Biochemist: The target is the transcriptional regulator Spx from Lactococcus: MIRLYYDLRNSSSRKAIEWFKSMNIEISIKRIQSITRGELLHALYLSDDGFTAILKGKAGNDIERMKNEVQQMNFSEAVDFILVHTELLKVPIILDENKLMIGFNSEEIRKFTSRAYRRLEV

The starting design is a 92-residue minibinder: MREFLSPKERKEQEERERKERNREYARRIKEFFEKRAGIVPSAAEHLEKAAAAGEPEELTLEDKKEMVAALERVFKIEVTIEDLEEFIALYQ

A model of the two together, with the target as the first chain:
Amino acid sequence: MIRLYYDLRNSSSRKAIEWFKSMNIEISIKRIQSITRGELLHALYLSDDGFTAILKGKAGNDIERMKNEVQQMNFSEAVDFILVHTELLKVPIILDENKLMIGFNSEEIRKFTSRAYRRLEV
Amino acid sequence: MREFLSPKERKEQEERERKERNREYARRIKEFFEKRAGIVPSAAEHLEKAAAAGEPEELTLEDKKEMVAALERVFKIEVTIEDLEEFIALYQ
């Protein structure tokens, strides 16, 4: 099942939610603050660029300070720290068992369609 | 419909399903390391053997140490064997 972790202040989060709704694709929608350790590890597993892929880039002094702190931690400490400071995470985070998308891309999001559904759209 | 399989037929179906789950698990781990960290030769061989047999993987301590080193290169952070084991267990 597709899970979407969002922040409503984020336009990409809103765009992704509307896309799945318009396609009648059932998803689990949750606030980014509700992300679990297992889901965060799963996102890291699926990501192409690890922490760089999931952590915000230029987001202000507080975010950059915390990112610098994370770089001095071991893996378990970093994951635990991010779970306490979910504002560090890019949004939306969208994943299922084998696919990940961070943010909104109208071409990439189509990878979440079923095989049968994609055939009908050709 | 085959809802009422014999006990022998049910056991055979369950065995096929178990082996397919084990194949997929081994393939996902192998693919992750090959795509991200390059090939870890001994681990890749053991994962390929597990995938072919549909049995649980037999990773040695040396395999795990090399996989940890690979994760440290990918994530640019210190990784323990316990972290590796938690990471790969996501797909069991």

How does it sit?

Structural biologist: Its first helix lies against target residues Tyr45 to Asp48. Binder Phe75, in helix 3, and the following loop cover a hydrophobic patch around target Phe51 and Phe75, while helix 4 runs past target Arg37, Leu41 and Tyr45. All these structures and binding outcomes are computed, not measured.

Biochemist: Binder Glu86, in helix 4, forms a salt bridge with target Arg37 and touches Leu41. Would the glutamate 86 to arginine variant bind less well than the start?

Structural biologist: Yes, it is predicted to bind far less well. No reliable pose emerges, but a positive charge facing target Arg37 probably turns attraction into repulsion.

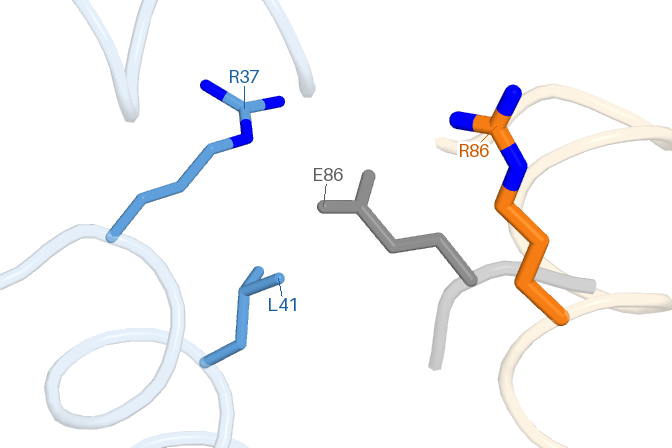
Glutamate 86 to arginine, overlaid on the earlier pose, with the old side chain gray, the new orange, and target Arg37 and Leu41 blue. Only one of the repeated predictions is pictured each time, with dashes for its possible hydrogen bonds; the text counts only contacts that most of the models share.

Biochemist: Ile77, in the binder's loop, rests against target Phe51, Met73, Asn74 and Phe75. Does isoleucine 77 to phenylalanine make a better binder?

Structural biologist: No, a far worse one in the prediction. Its placement is uncertain, so I can only suggest that a broad, rigid ring fits this space poorly.

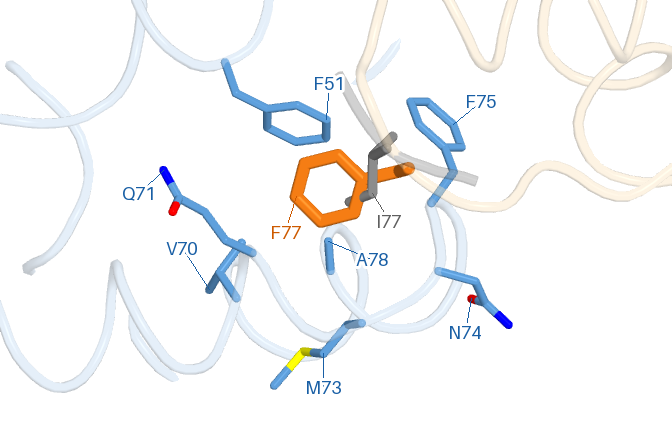
Isoleucine 77 to phenylalanine, beside target Phe51, Met73 and Phe75.

Biochemist: Binder Asp83, in helix 4, touches target Phe75 and hydrogen-bonds to Ser76. Does aspartate 83 to isoleucine favor or disfavor binding?

Structural biologist: It disfavors predicted binding, and leaves no dependable pose. A branched, greasy side chain may be a poor substitute for a small polar one here.

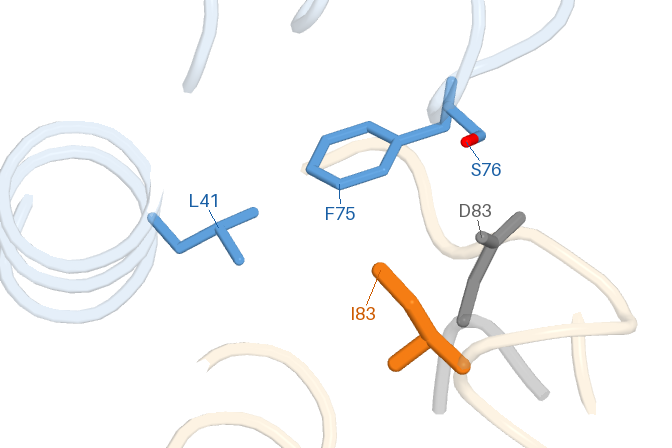
Aspartate 83 to isoleucine, near target Leu41, Phe75 and Ser76.

Biochemist: On the same helix, Phe87 lies against target Tyr45 and Phe75. Is phenylalanine 87 to glutamate affinity-enhancing, affinity-reducing or neutral?

Structural biologist: Strongly affinity-reducing, as modelled. The new contacts are unclear, but the edit probably sacrifices aromatic packing and pushes a charge into a hydrophobic patch.

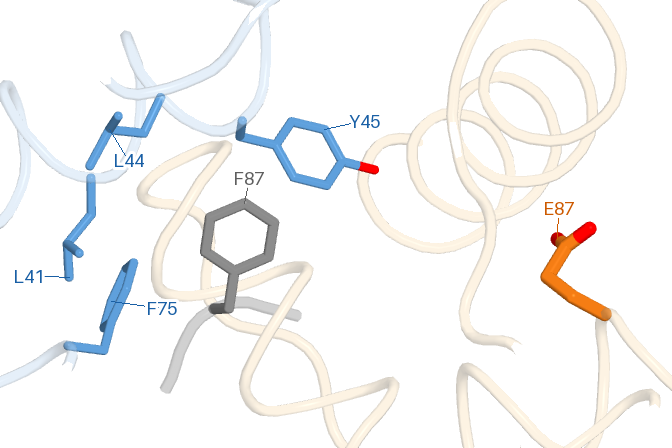
Phenylalanine 87 to glutamate, overlaid on the earlier pose, with target Tyr45 and Phe75.

Biochemist: Binder Arg36, in helix 1, hydrogen-bonds to the target backbone at Tyr45, Leu46 and Ser47, and lies against Asp48 in a salt bridge. Does arginine 36 to lysine do anything to binding at all?

Structural biologist: Not really, it's predicted to be neutral, so arginine stays. Lysine keeps the salt bridge and the bonds to target Leu46 and Ser47, which apparently suffices.

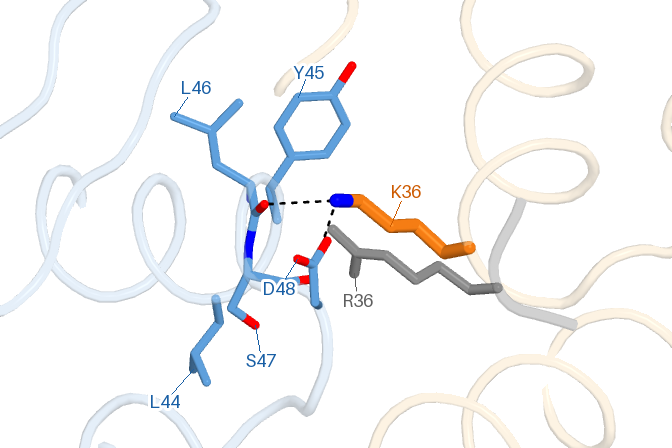
Arginine 36 to lysine, alongside target Leu44 through Asp48.

Biochemist: Back to binder Asp83, against target Phe75 and Ser76. How should aspartate 83 to tyrosine rank against the start?

Structural biologist: Far below it in predicted binding. There is no trustworthy pose to inspect, though such a large ring could crowd helix 4 against the target.

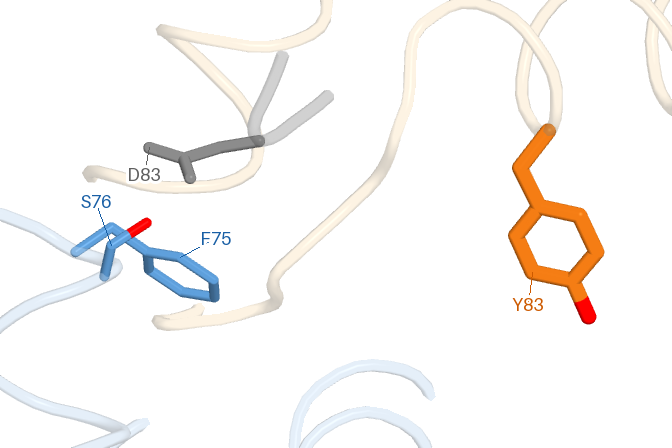
Aspartate 83 to tyrosine, overlaid on the earlier pose, with target Phe75 and Ser76.

Biochemist: Binder Ile77 still sits against target Phe51 and Met73 through Phe75. Would the isoleucine 77 to lysine variant bind less well?

Structural biologist: No, it is expected to bind far better, and becomes the current lead. Lysine lies along target Phe51, Asn74, Phe75 and Ala78 and hydrogen-bonds to the backbone of Val70 and Met73. Its flexible carbon chain probably preserves packing while its amine satisfies carbonyls at the end of a target helix. The gain comes even though binder Arg36 loses its salt bridge.

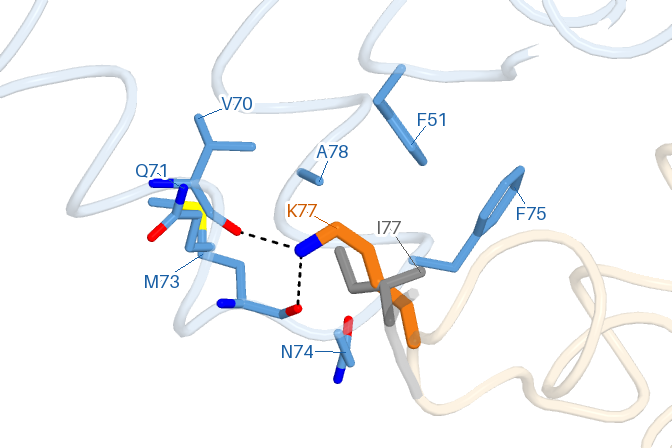
Isoleucine 77 to lysine, among target Phe51, Val70, Met73 and Phe75.

Biochemist: Binder Phe32, in helix 1, leans on target Tyr45. Does phenylalanine 32 to lysine improve on the current lead?

Structural biologist: No, it makes a worse binder, as computed. Lysine hydrogen-bonds to the target backbone at Tyr45 and Ser47, but the packing on Tyr45 goes, as does the bond from binder Arg28's backbone to that tyrosine. The new polar contacts seem not to repay the lost hydrophobic cover.

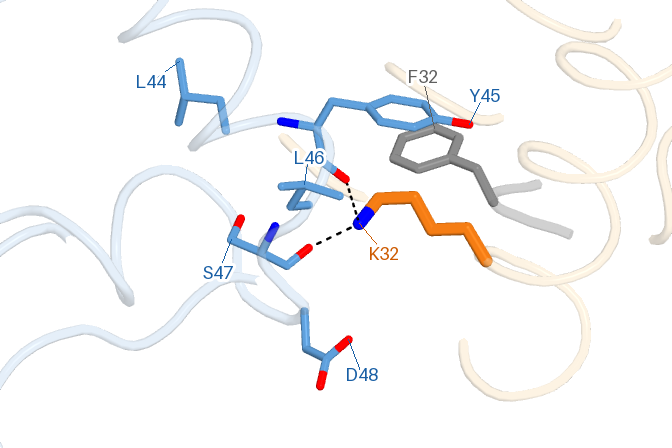
Phenylalanine 32 to lysine, near target Tyr45 and Ser47.

Biochemist: In the current lead, Asp83 just rests on target Phe75. Is aspartate 83 to tryptophan favorable or unfavorable for binding?

Structural biologist: Highly unfavorable, the prediction says. The binder cannot be placed with confidence, and the likeliest explanation is too much bulk.

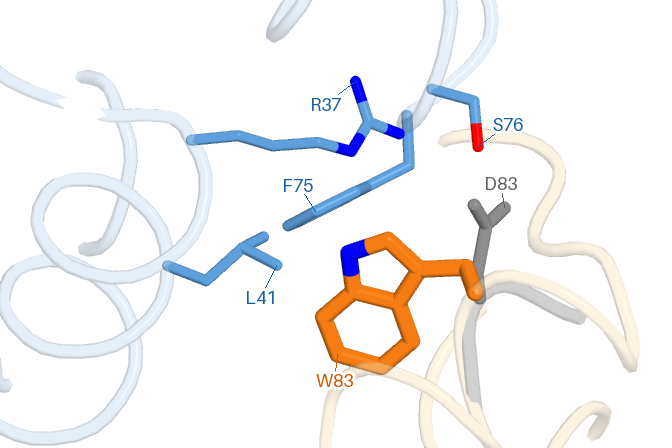
Aspartate 83 to tryptophan, with target Arg37, Leu41, Phe75 and Ser76.

Biochemist: Take binder Phe32 on target Tyr45 again. How would you classify phenylalanine 32 to valine?

Structural biologist: Neutral for predicted affinity, so it isn't kept. Valine still meets target Tyr45, although binder Arg28 loses its bond there and binder Arg36 loses contact with target Asp48. Since valine and lysine both lose that Arg28 bond, nonpolar contact with Tyr45 is probably what separates them.

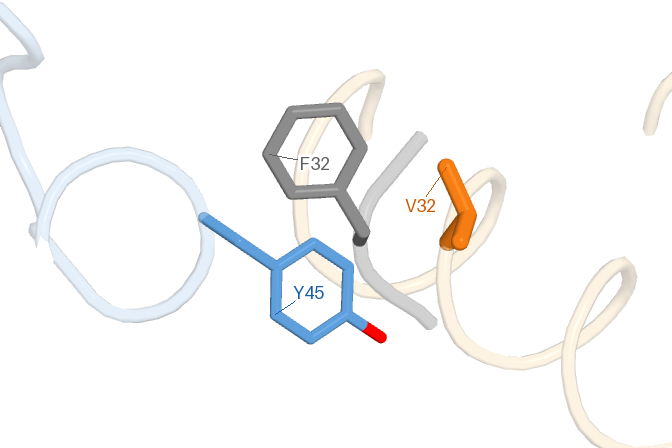
Phenylalanine 32 to valine, beside target Tyr45.

Biochemist: With binder Lys77 in place and Asp83 against target Phe75, does aspartate 83 to tyrosine affect binding?

Structural biologist: Yes, it weakens predicted binding. Tyrosine reaches target Leu41 and Phe75 and hydrogen-bonds to Tyr45. However, binder Phe75 loses target Gly50 and Phe51, and binder Val79 loses target Phe75. The ring appears to make room for itself at the expense of neighboring packing.

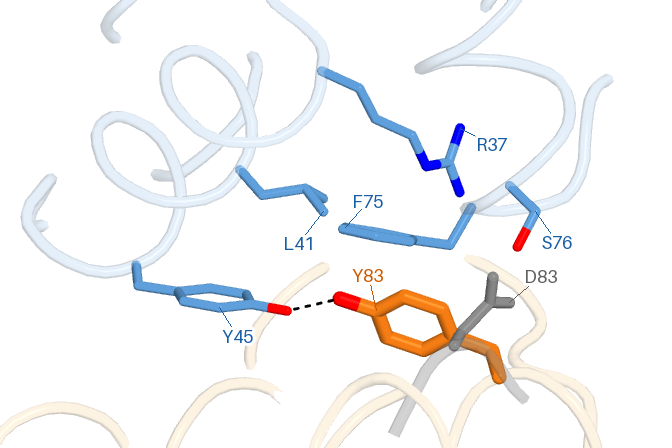
Aspartate 83 to tyrosine, among target Leu41, Tyr45 and Phe75.

Biochemist: Binder Leu90, late in helix 4, contacts target Gly38 and Leu41. Where does leucine 90 to glutamine rank against the current lead?

Structural biologist: Above it in modelled binding, so Gln90 is carried forward with Lys77. Glutamine only grazes target Gly38, Leu41 and His42, so the contacts don't explain the gain. A polar side chain may simply suit this edge of the interface.

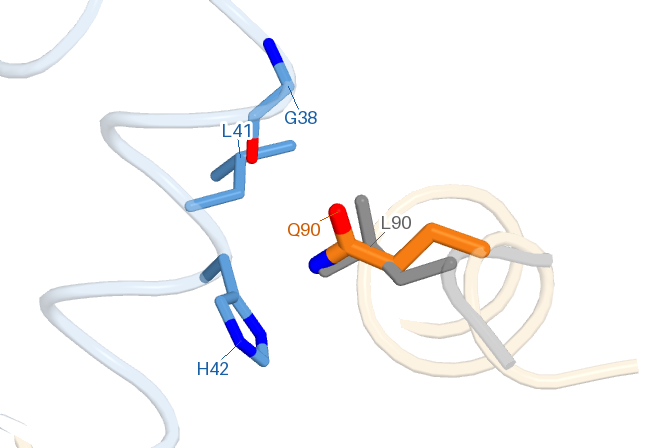
Leucine 90 to glutamine, near target Gly38, Leu41 and His42.

Biochemist: Binder Ile29, in helix 1, hardly reaches target Tyr45. Would the isoleucine 29 to valine variant bind less well than the current lead?

Structural biologist: Yes, far less well by prediction. Valine is just as marginal at target Tyr45. Binder Phe87 loses target Phe75 and binder Gln90 gains target Gly38, which hardly accounts for so large a drop. Perhaps isoleucine's extra carbon supports the binder's own helix packing.

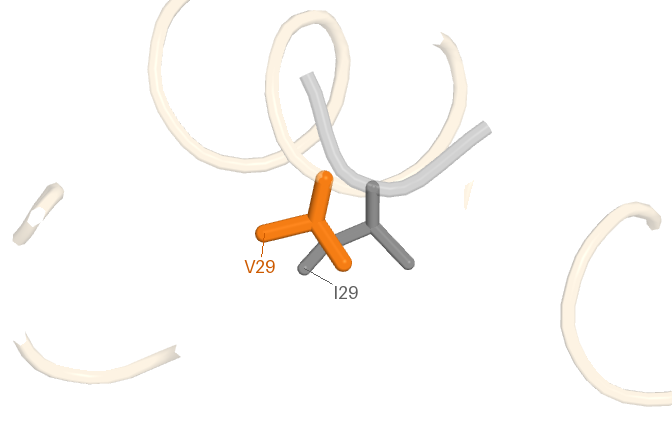
Isoleucine 29 to valine, with no target residue close enough to draw.

Biochemist: Binder Tyr91, in helix 4, touches target His42 and Tyr45 and hydrogen-bonds to the histidine. Does tyrosine 91 to methionine make a better binder?

Structural biologist: Yes, it is predicted to, and this variant becomes the current lead. Methionine keeps the contact with target Tyr45, while binder Gln90 now meets both target residues and takes over the bond to His42. A slimmer, flexible neighbor may let the glutamine settle in. Meanwhile, binder Arg28 loses its bond to target Tyr45 and binder Phe87 loses target Phe75, so neither contact looks essential.

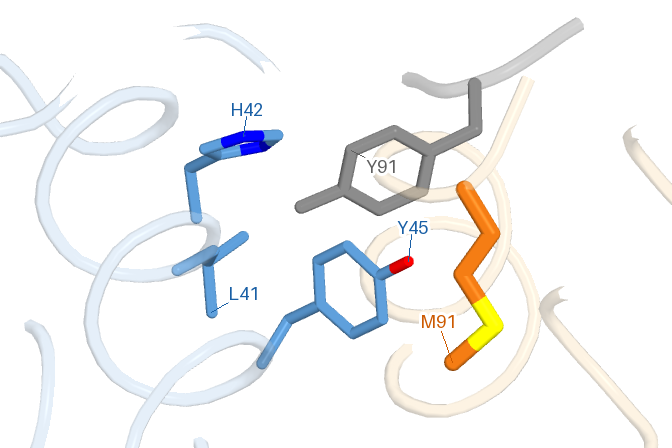
Tyrosine 91 to methionine, beside target Leu41, His42 and Tyr45.

Biochemist: Glu78, in the binder's loop, shares a backbone-to-backbone hydrogen bond with target Phe75. Does glutamate 78 to asparagine favor or disfavor binding?

Structural biologist: It is expected to do neither, and glutamate stays. The bond persists, presumably because it needs only the main chain, whatever the side chain's charge.

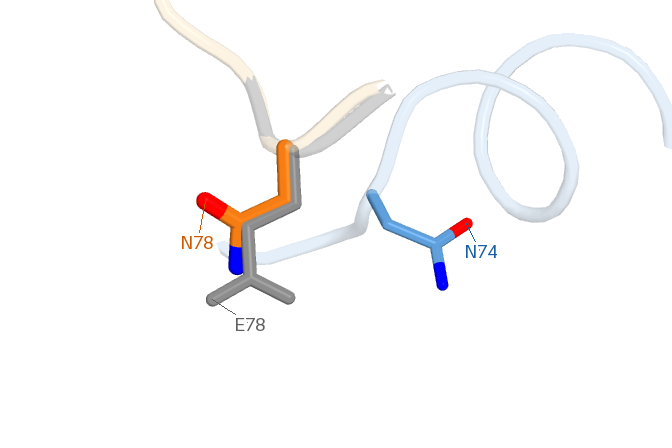
Glutamate 78 to asparagine, near target Asn74.

Biochemist: Binder Phe32 still covers target Tyr45. Is phenylalanine 32 to tyrosine enhancing, reducing or neutral for affinity?

Structural biologist: Neutral, as computed, leaving the current lead unchanged. The ring still rests on target Tyr45, and the added hydroxyl seems to contribute little.

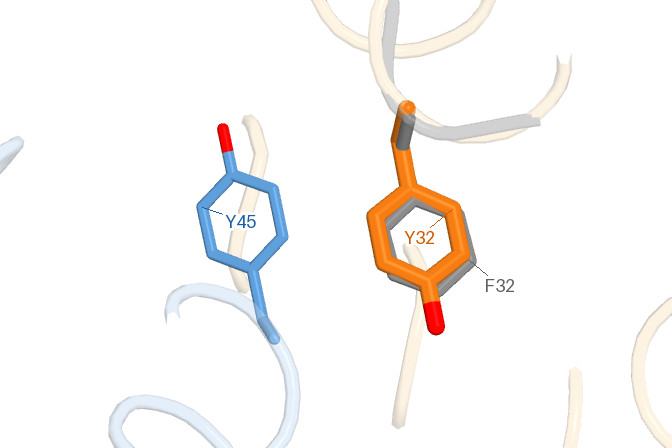
Phenylalanine 32 to tyrosine, beside target Tyr45.

Biochemist: Returning to binder Glu78 and its backbone bond to target Phe75, does glutamate 78 to aspartate do anything to binding?

Structural biologist: Not really, it's neutral in the prediction and isn't adopted. That bond survives, and binder Gln90 adds one from its backbone to target His42 without evident benefit. Side-chain length at 78 seems to matter as little as charge.

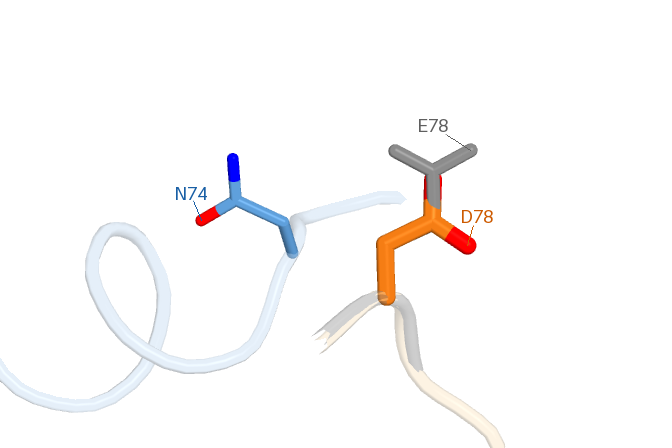
Glutamate 78 to aspartate, near target Asn74.

Biochemist: Binder Arg36 now lies against target Asp48 and hydrogen-bonds to the backbone of Ser47 and Asp48. How should arginine 36 to tyrosine rank against the current lead?

Structural biologist: Below it in predicted binding. Tyrosine makes neither bond and only brushes target Asp48. Binder Lys35 loses its salt bridge to that aspartate, and the contacts of binder Gln90 rearrange. This acidic target loop probably prefers a flexible, positively charged hydrogen-bond donor.

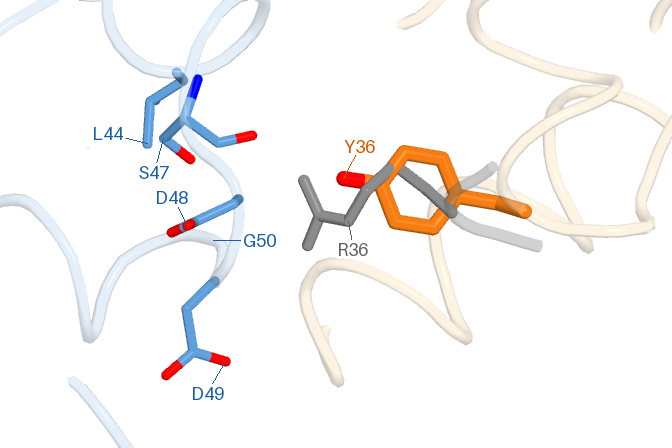
Arginine 36 to tyrosine, alongside target Ser47, Asp48 and Asp49.

Biochemist: Which design is best overall?

Structural biologist: The one combining isoleucine 77 to lysine, leucine 90 to glutamine and tyrosine 91 to methionine. It is predicted to bind far better than the start, with a confidently modelled interface. Its sequence is: MREFLSPKERKEQEERERKERNREYARRIKEFFEKRAGIVPSAAEHLEKAAAAGEPEELTLEDKKEMVAALERVFKKEVTIEDLEEFIAQMQ

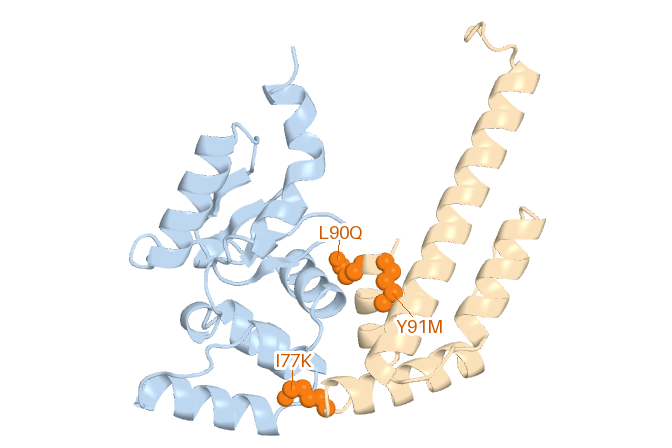
The whole final complex, target pale blue and binder pale orange, with side chains that differ from the start as orange spheres.

Biochemist: So what does this target want from a binder?

Structural biologist: The predictions favor a hydrophobic center with polar anchors around it. Binder Phe75 and Phe87 cover target Leu44, Tyr45, Phe51 and Phe75, while lysine at binder position 77 combines packing with bonds to the target backbone. Target Tyr45 also suits nonpolar contact from binder position 32, where phenylalanine, tyrosine and valine all serve. At the edges, they favor a binder with glutamate at 86 facing target Arg37, arginine or lysine at 36 facing the target's Asp48 loop, and glutamine at 90 with methionine at 91 near target His42 and Tyr45. Binder position 78 seems to work through its backbone.

Within the binder, the predictions argue against a rigid ring at 77 or 36, bulky or greasy replacements for Asp83, arginine at 86, a charge at 32 or 87, and shortening Ile29, even though it scarcely meets the target.